Target, an RNA-binding protein from Flavobacteriales (possibly one domain of it): MKRNKKREFQSSELVQSFARIHGFEHKLIAFEIKDFLEDYLDESLFREIRSVSIENQCILIKIDSPLLKHDFQMRKSFYLKKFQDKFGEDKFNDIRIL

Starting nanobody (VHH): EVQLVESGGGLVKPGGSLRLSCAASGFTNFDGVMAWFRQAPGKEREFVSKIAGFGLTYYADSVKGRFTISRDNAKNSLYLQMNSLRAEDTAVYYCARLRRRGGRRKDIWGQGTLVTVSS

Predicted starting complex, target first:
Amino acid sequence: MKRNKKREFQSSELVQSFARIHGFEHKLIAFEIKDFLEDYLDESLFREIRSVSIENQCILIKIDSPLLKHDFQMRKSFYLKKFQDKFGEDKFNDIRIL
Amino acid sequence: EVQLVESGGGLVKPGGSLRLSCAASGFTNFDGVMAWFRQAPGKEREFVSKIAGFGLTYYADSVKGRFTISRDNAKNSLYLQMNSLRAEDTAVYYCARLRRRGGRRKDIWGQGTLVTVSS
Repeated sequence: MKRNKKREFQSSELVQSFARIHGFEHKLIAFEIKDFLEDYLDESLFREIRSVSIENQCILIKIDSPLLKHDFQMRKSFYLKKFQDKFGEDKFNDIRIL
Repeated sequence: EVQLVESGGGLVKPGGSLRLSCAASGFTNFDGVMAWFRQAPGKEREFVSKIAGFGLTYYADSVKGRFTISRDNAKNSLYLQMNSLRAEDTAVYYCARLRRRGGRRKDIWGQGTLVTVSS
């Protein structure tokens, strides 16, 4: 946890500090989600995952294959529950397959 | 320490059945990709079957319809039910965790169990 020097922070700098900390946490969680998927899915399926990110409390998973997009859509609730159990139920509330 | 230990191998007549087990210890996440491979004398190790997330299963053509892979996450155990066994199924069977991390292979292998199909 970073220690803020109050006399050095203005309102905008404080907002930027919170945004930076929040964005860093999202990047770490997204990397761990991608690592989990690499270990969990068959190599041929994981190869289709282009990226994983978190925006607006939503996990965004970009998948190149239309067939695999459909399969992931049908299993969204399973993945969401699994990631919420691992990272905290308040970290995100949805998964979007792009 | 992560370990995989196979059991259930033995001698069986053609047309018979055998069930292999693989006990896993030291795993923090057992529901990833697990597989069976086999190696006959004088041959390269070959893929038999694997099970991945969502319970998706894959089989080599030579065993499709005769072998069934399954797992029990509560017991950290992987299974291979082998039916309608043939002489060409004779091999040492290996349990494996097929793992990649950041694109690098980190596979974990058991020591193997011998299956002999003979009259």

The site was mostly helical, with an acidic stretch (target D35, E38, D39, D42 and E43) beside a more hydrophobic surface around target Y40, L41 and Y79. Numbering is sequential along each chain and follows no antibody scheme. All structures and binding outcomes here were predicted by a model, not measured. Each variant was made from the best design so far, called the baseline.

The first substitution was F54->I in CDR2. Binder F54 lay against target Y40, L41, R75, F78 and Y79, with a backbone hydrogen bond to Y40. The modelled interface deteriorated. No reliable pose emerged, so it is only an inference that this design needed the ring's broad surface.

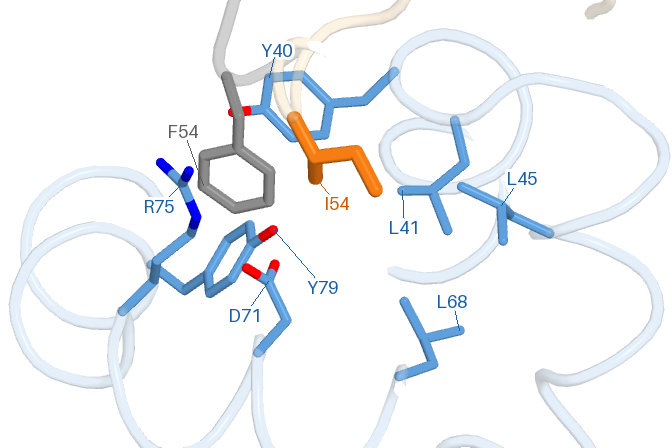
F54->I, with the old side chain gray, the new one orange, and target residues including Y40, L41 and R75 blue. In every panel, a dashed line is a polar contact in that particular model; the text follows the consensus of the predictions, so the two can differ.

G53->F was combined with R101->H. Binder G53 shared a main-chain hydrogen bond with target Y40, while R101 in CDR3 formed a salt bridge with target D35. The pair was predicted to weaken binding greatly, and the nanobody could not be placed with confidence. Crowding at 53 was plausible, but neither substitution was isolated.

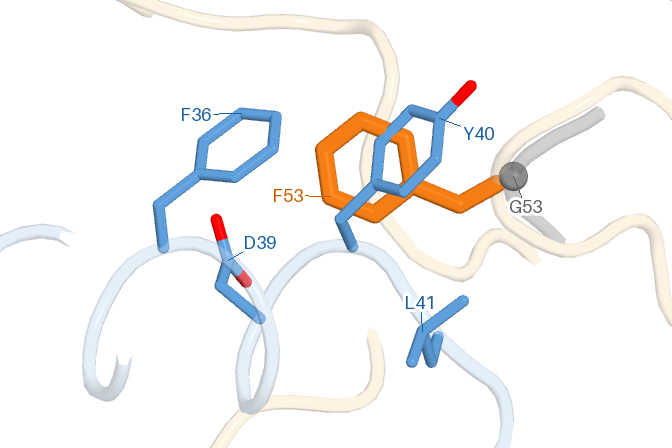
G53->F overlaid on the earlier pose, near target F36, D39, Y40 and L41.

In CDR3, R99->N and G103->R replaced an arginine that grazed target D39 and a glycine whose backbone bonded to target E38. The modelled interface deteriorated sharply, leaving no trustworthy pose. The loop may have needed glycine's flexibility, although R99->N could also have been responsible.

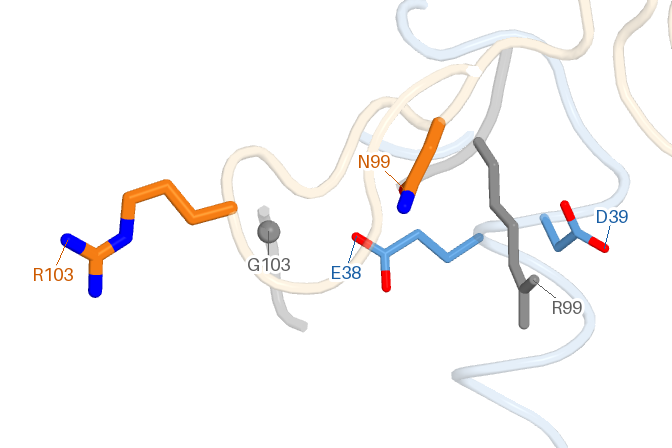
G103->R and R99->N overlaid on the earlier pose, with target E38 and D39.

V33->H altered a CDR1 residue that bonded to target D39, backbone to backbone. Predicted binding weakened. The pose was uncertain, but an imidazole ring may have been too bulky so near the target's main chain.

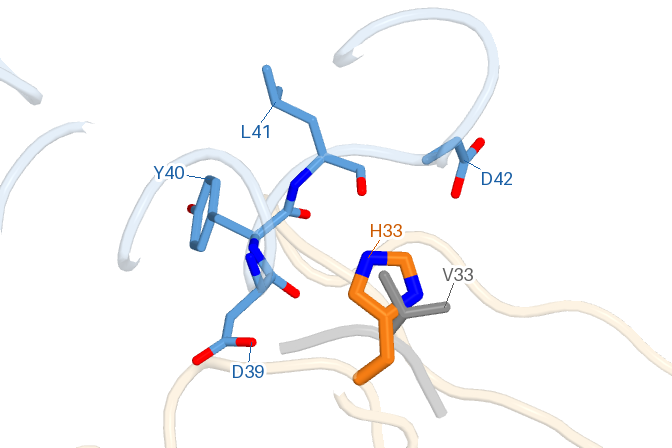
V33->H beside target D39, Y40, L41 and D42.

R101->S removed the arginine paired with target D35. The modelled interface improved, and this became the baseline. Serine held D35 through a hydrogen bond, suggesting that a compact polar group suited this spot better than a long, flexible cation.

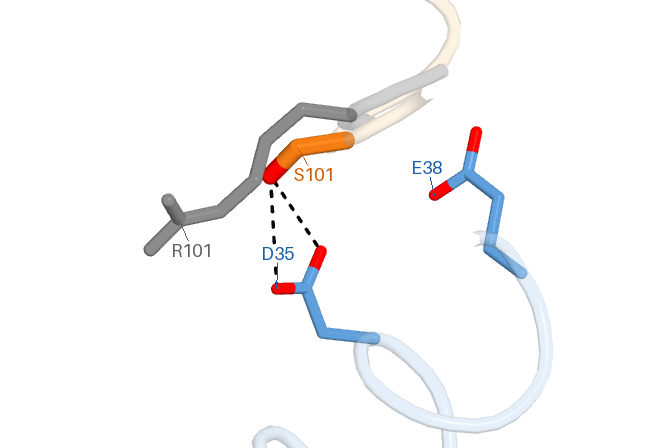
R101->S with target D35 and E38.

Next came G32->A with S101->N. Binder G32 had only brushed target D39 and Y40, and S101 made the new bond to D35. Binding was predicted to weaken markedly. Without a dependable pose, contacts could not show which substitution was at fault.

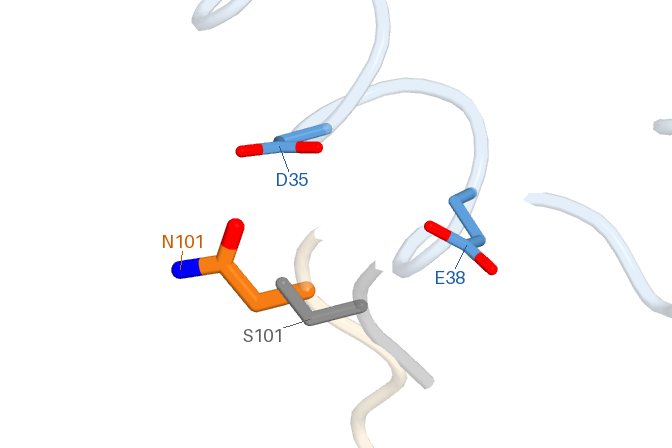
S101->N near target D35 and E38.

F54->I was then tried on the S101 baseline, where F54 touched target L41, F72, R75 and Y79 and kept its backbone bond to Y40. Again the modelled interface deteriorated. I54 rested on target L45 and made a backbone hydrogen bond to R75, while packing on target D42 shifted from binder A52 to V33 and K50. These gains apparently did not repay the loss of the ring.

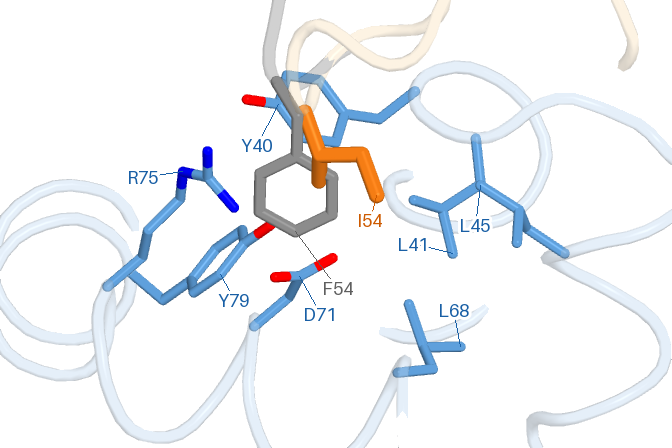
F54->I among target Y40, L41, L45, R75 and Y79.

S101->N on its own exchanged the hydroxyl bonded to target D35 for an amide. This was predicted to weaken binding. N101 merely skimmed D35 and E38, so serine's geometry probably mattered more than polarity alone. The larger loss in the earlier pair suggested that G32->A had added harm there.

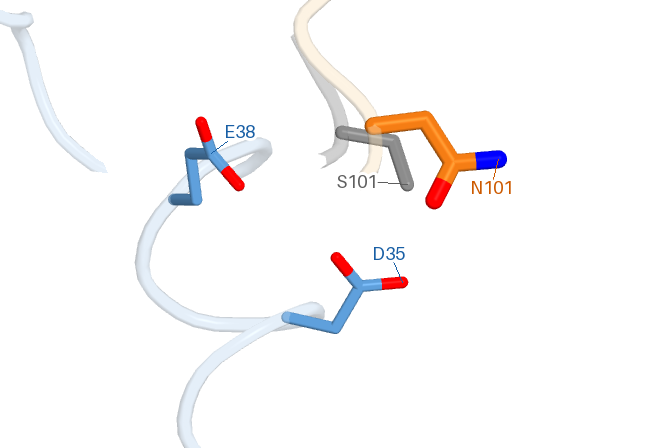
S101->N alongside target D35 and E38.

A52->M and S101->K changed an alanine resting on target D42 and the serine bonded to target D35. The modelled interface deteriorated badly, with no convincing placement. Both new side chains were long and may have lacked room, but their effects could not be separated.

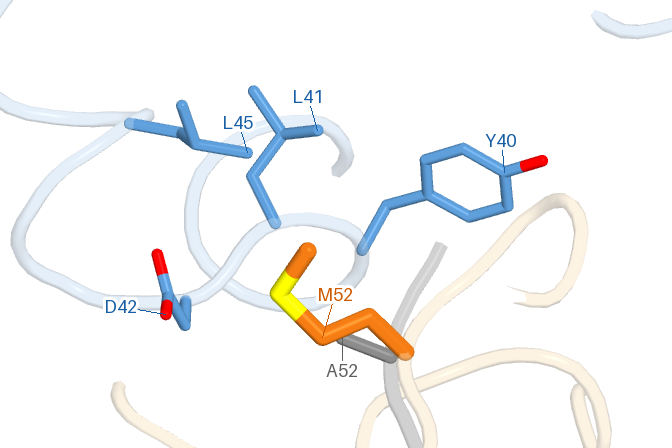
A52->M with target Y40, L41, D42 and L45.

Another variant paired F54->I with L56->D. The binder's ring lay on target L41, F72, R75 and Y79, whereas L56 hardly reached target L45. The modelled interface improved greatly, and both substitutions joined S101 in the baseline. I54 now packed against target L45, L67 and D71, and binder G53 gained a further backbone bond to Y40. Since F54->I alone had hurt the same baseline, L56->D made the difference in this context, though it was never tested alone. D56 only grazed target D42 and L45, so its contacts did not explain the gain. It may have helped CDR2 settle differently.

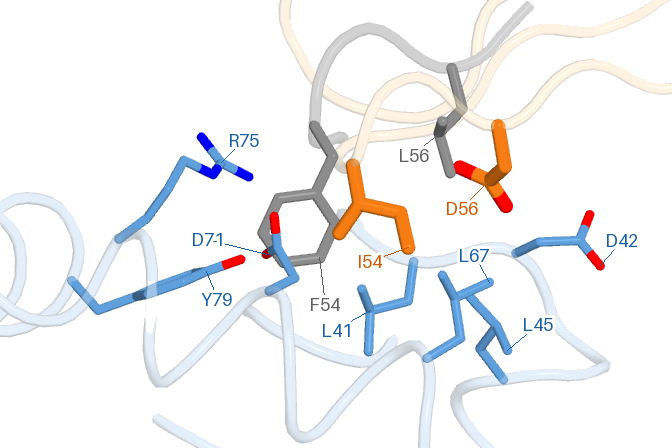
F54->I and L56->D near target D42, L45, L67 and D71.

A52->I and I54->Q altered the binder's contact with target D42 and its packing on L45, L67 and D71. Predicted binding weakened steeply, and no pose was credible. Extra bulk at 52, a polar amide facing leucines at 54, or both could account for that.

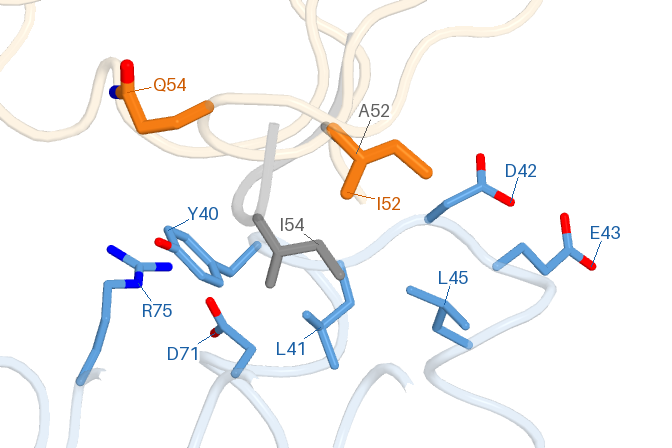
I54->Q and A52->I overlaid on the earlier pose, near target D42, L45 and D71.

D31->S came with L98->F. Binder D31 leaned on target Y40, and L98 lay just within reach of target D39. The modelled interface deteriorated. Both replacements kept those contacts, offering no local explanation, although binder I54 lost target L67 while gaining a backbone bond to R75.

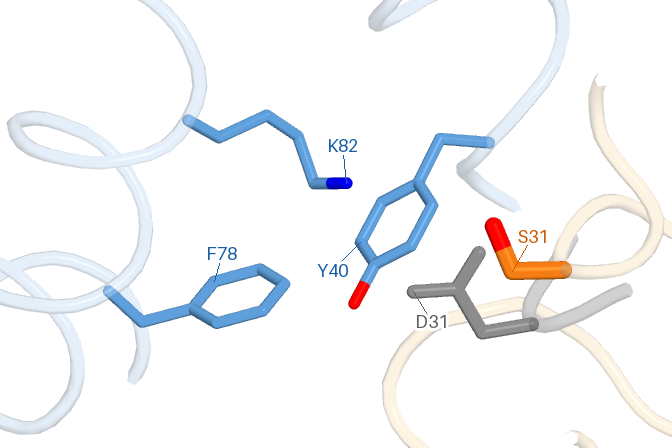
D31->S with target Y40, F78 and K82.

I54->D put a carboxylate where isoleucine met target L45, L67 and D71. It was predicted to weaken binding substantially. D54 instead touched target L41 and formed a backbone bond to R75. A negative charge probably fitted poorly between leucines and another aspartate.

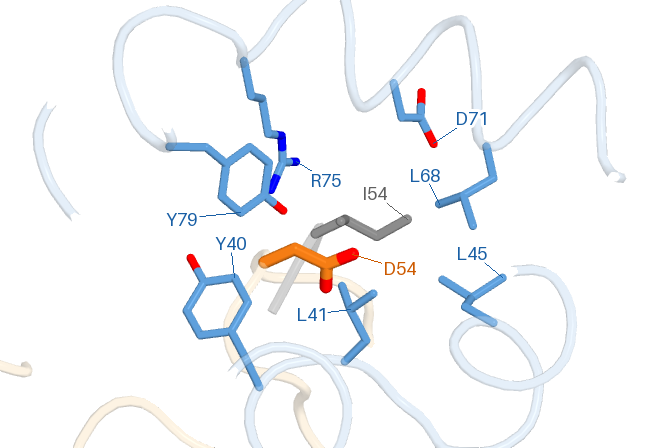
I54->D among target L41, L45, D71 and R75.

G53->I added a branched side chain to the residue whose backbone held target Y40. The modelled interface deteriorated severely. I53 packed on Y40 and L41 but lost the hydrogen bonds, while binder A52 left target D42 and I54 left L45 and L67. Despite new contacts elsewhere, the bulk seemed to have levered CDR2 out of position.

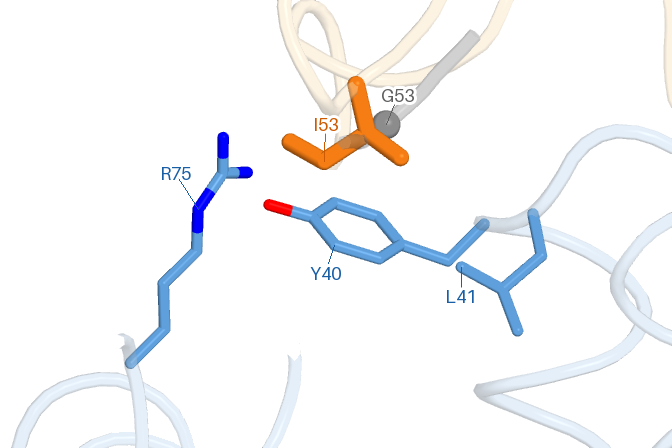
G53->I beside target Y40, L41 and R75.

R99->S shortened a CDR3 residue in marginal contact with target D39. A large weakening of binding was predicted. S99 hydrogen-bonded to D39 and binder R104 paired with target D35, but binder R97 lost its salt bridge to D39, and I54 lost target L67 and D71. The new bonds apparently came at the cost of more valuable contacts.

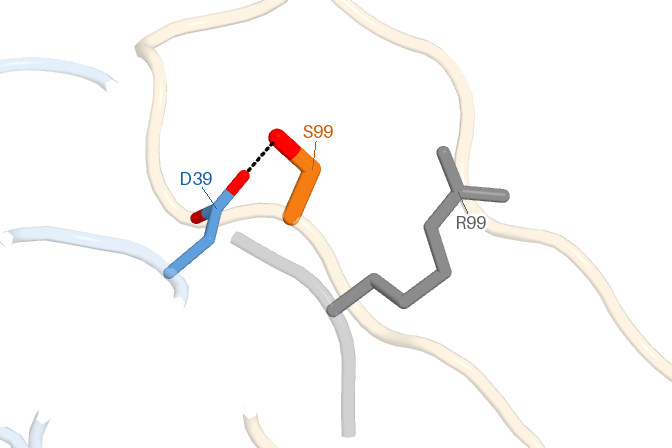
R99->S with target D39.

I54->A trimmed the side chain lying on target L45, L67 and D71 to a methyl group. The modelled interface deteriorated. A54 made only glancing contact with target Y40 and R75, and was presumably too short to reach the leucines.

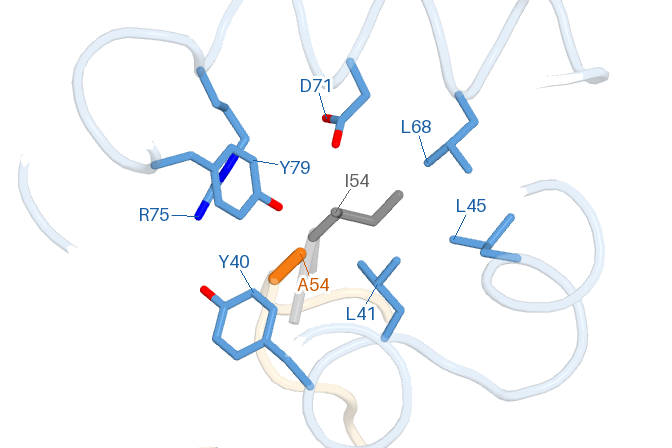
I54->A near target Y40, L45, D71 and R75.

V33->G removed a side chain that, in this baseline, lightly touched target D39 through D42. Predicted binding weakened considerably. G33 made a main-chain bond with D39, but binder G53 lost a bond to Y40, and I54 moved from target L45 and L67 to Y40 and L41. Valine may have supported CDR2 despite its scant direct contact.

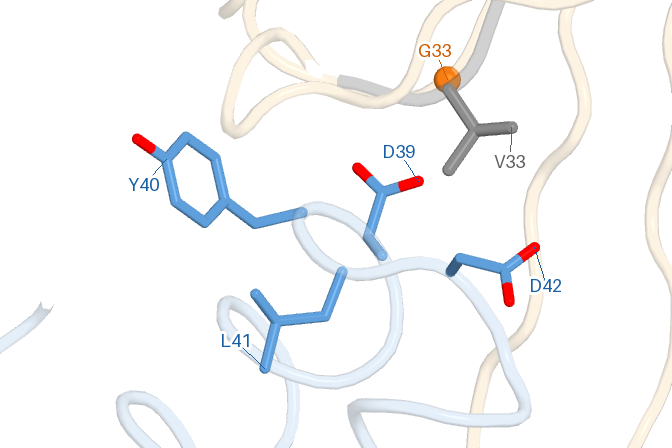
V33->G with target D39, Y40, L41 and D42.

Y58->N replaced the CDR2 tyrosine packed against target D42. The modelled interface deteriorated greatly. N58 found no lasting partner on the target, and binder I54 exchanged L45, L67 and D71 for Y40. The ring probably braced the whole loop.

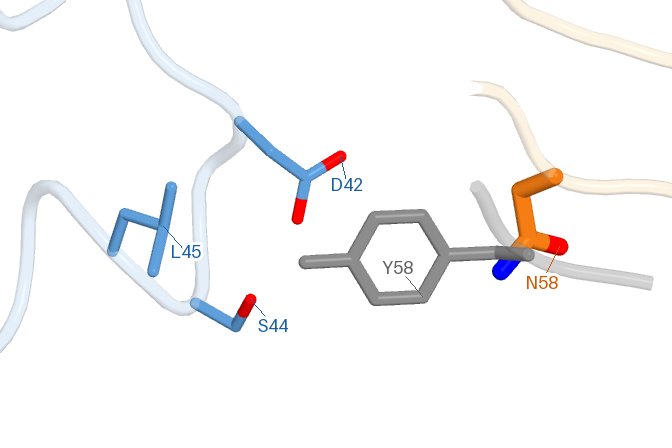
Y58->N near target D42, S44 and L45.

The best design overall carried F54->I, L56->D and R101->S: EVQLVESGGGLVKPGGSLRLSCAASGFTNFDGVMAWFRQAPGKEREFVSKIAGIGDTYYADSVKGRFTISRDNAKNSLYLQMNSLRAEDTAVYYCARLRRSGGRRKDIWGQGTLVTVSS

It was predicted to bind far more strongly than the starting nanobody, with moderate confidence in its modelled interface.

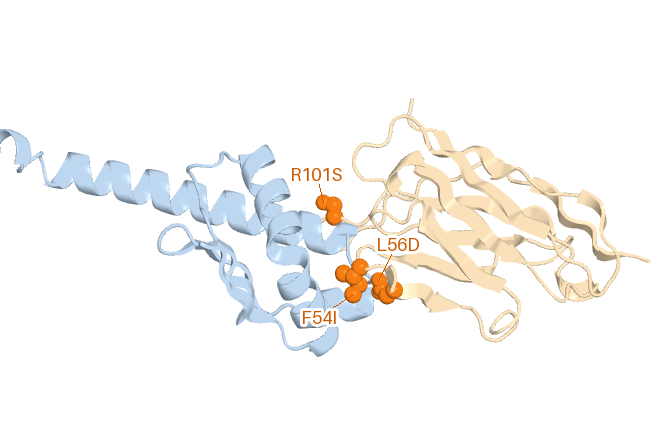
The final complex, with the target pale blue, the binder pale orange and the side chains changed from the start as orange spheres.

Against this target, the predictions favored a CDR2 that set a sizeable hydrophobic side chain, I54, against target L45, L67 and D71, with D56 accompanying it. Around it they favored glycine at 53 for backbone bonding to target Y40, and a small A52, an aromatic Y58 and a cationic K50 gathered on target D42. In CDR1, D31 rested on Y40, and valine did better at 33 than either glycine or histidine.

Along the acidic stretch, the preferred binder kept R97 paired with target D39 and R100 with E43, used a short hydroxyl at 101 for D35, and offered the backbones of G102 and G103 to E38. The predictions argued against bulk at 53, a tiny or acidic residue at 54, and asparagine at 58 or 101. They also disfavored trimming V33 or R99, which hardly touched the target but appeared to keep other contacts in place.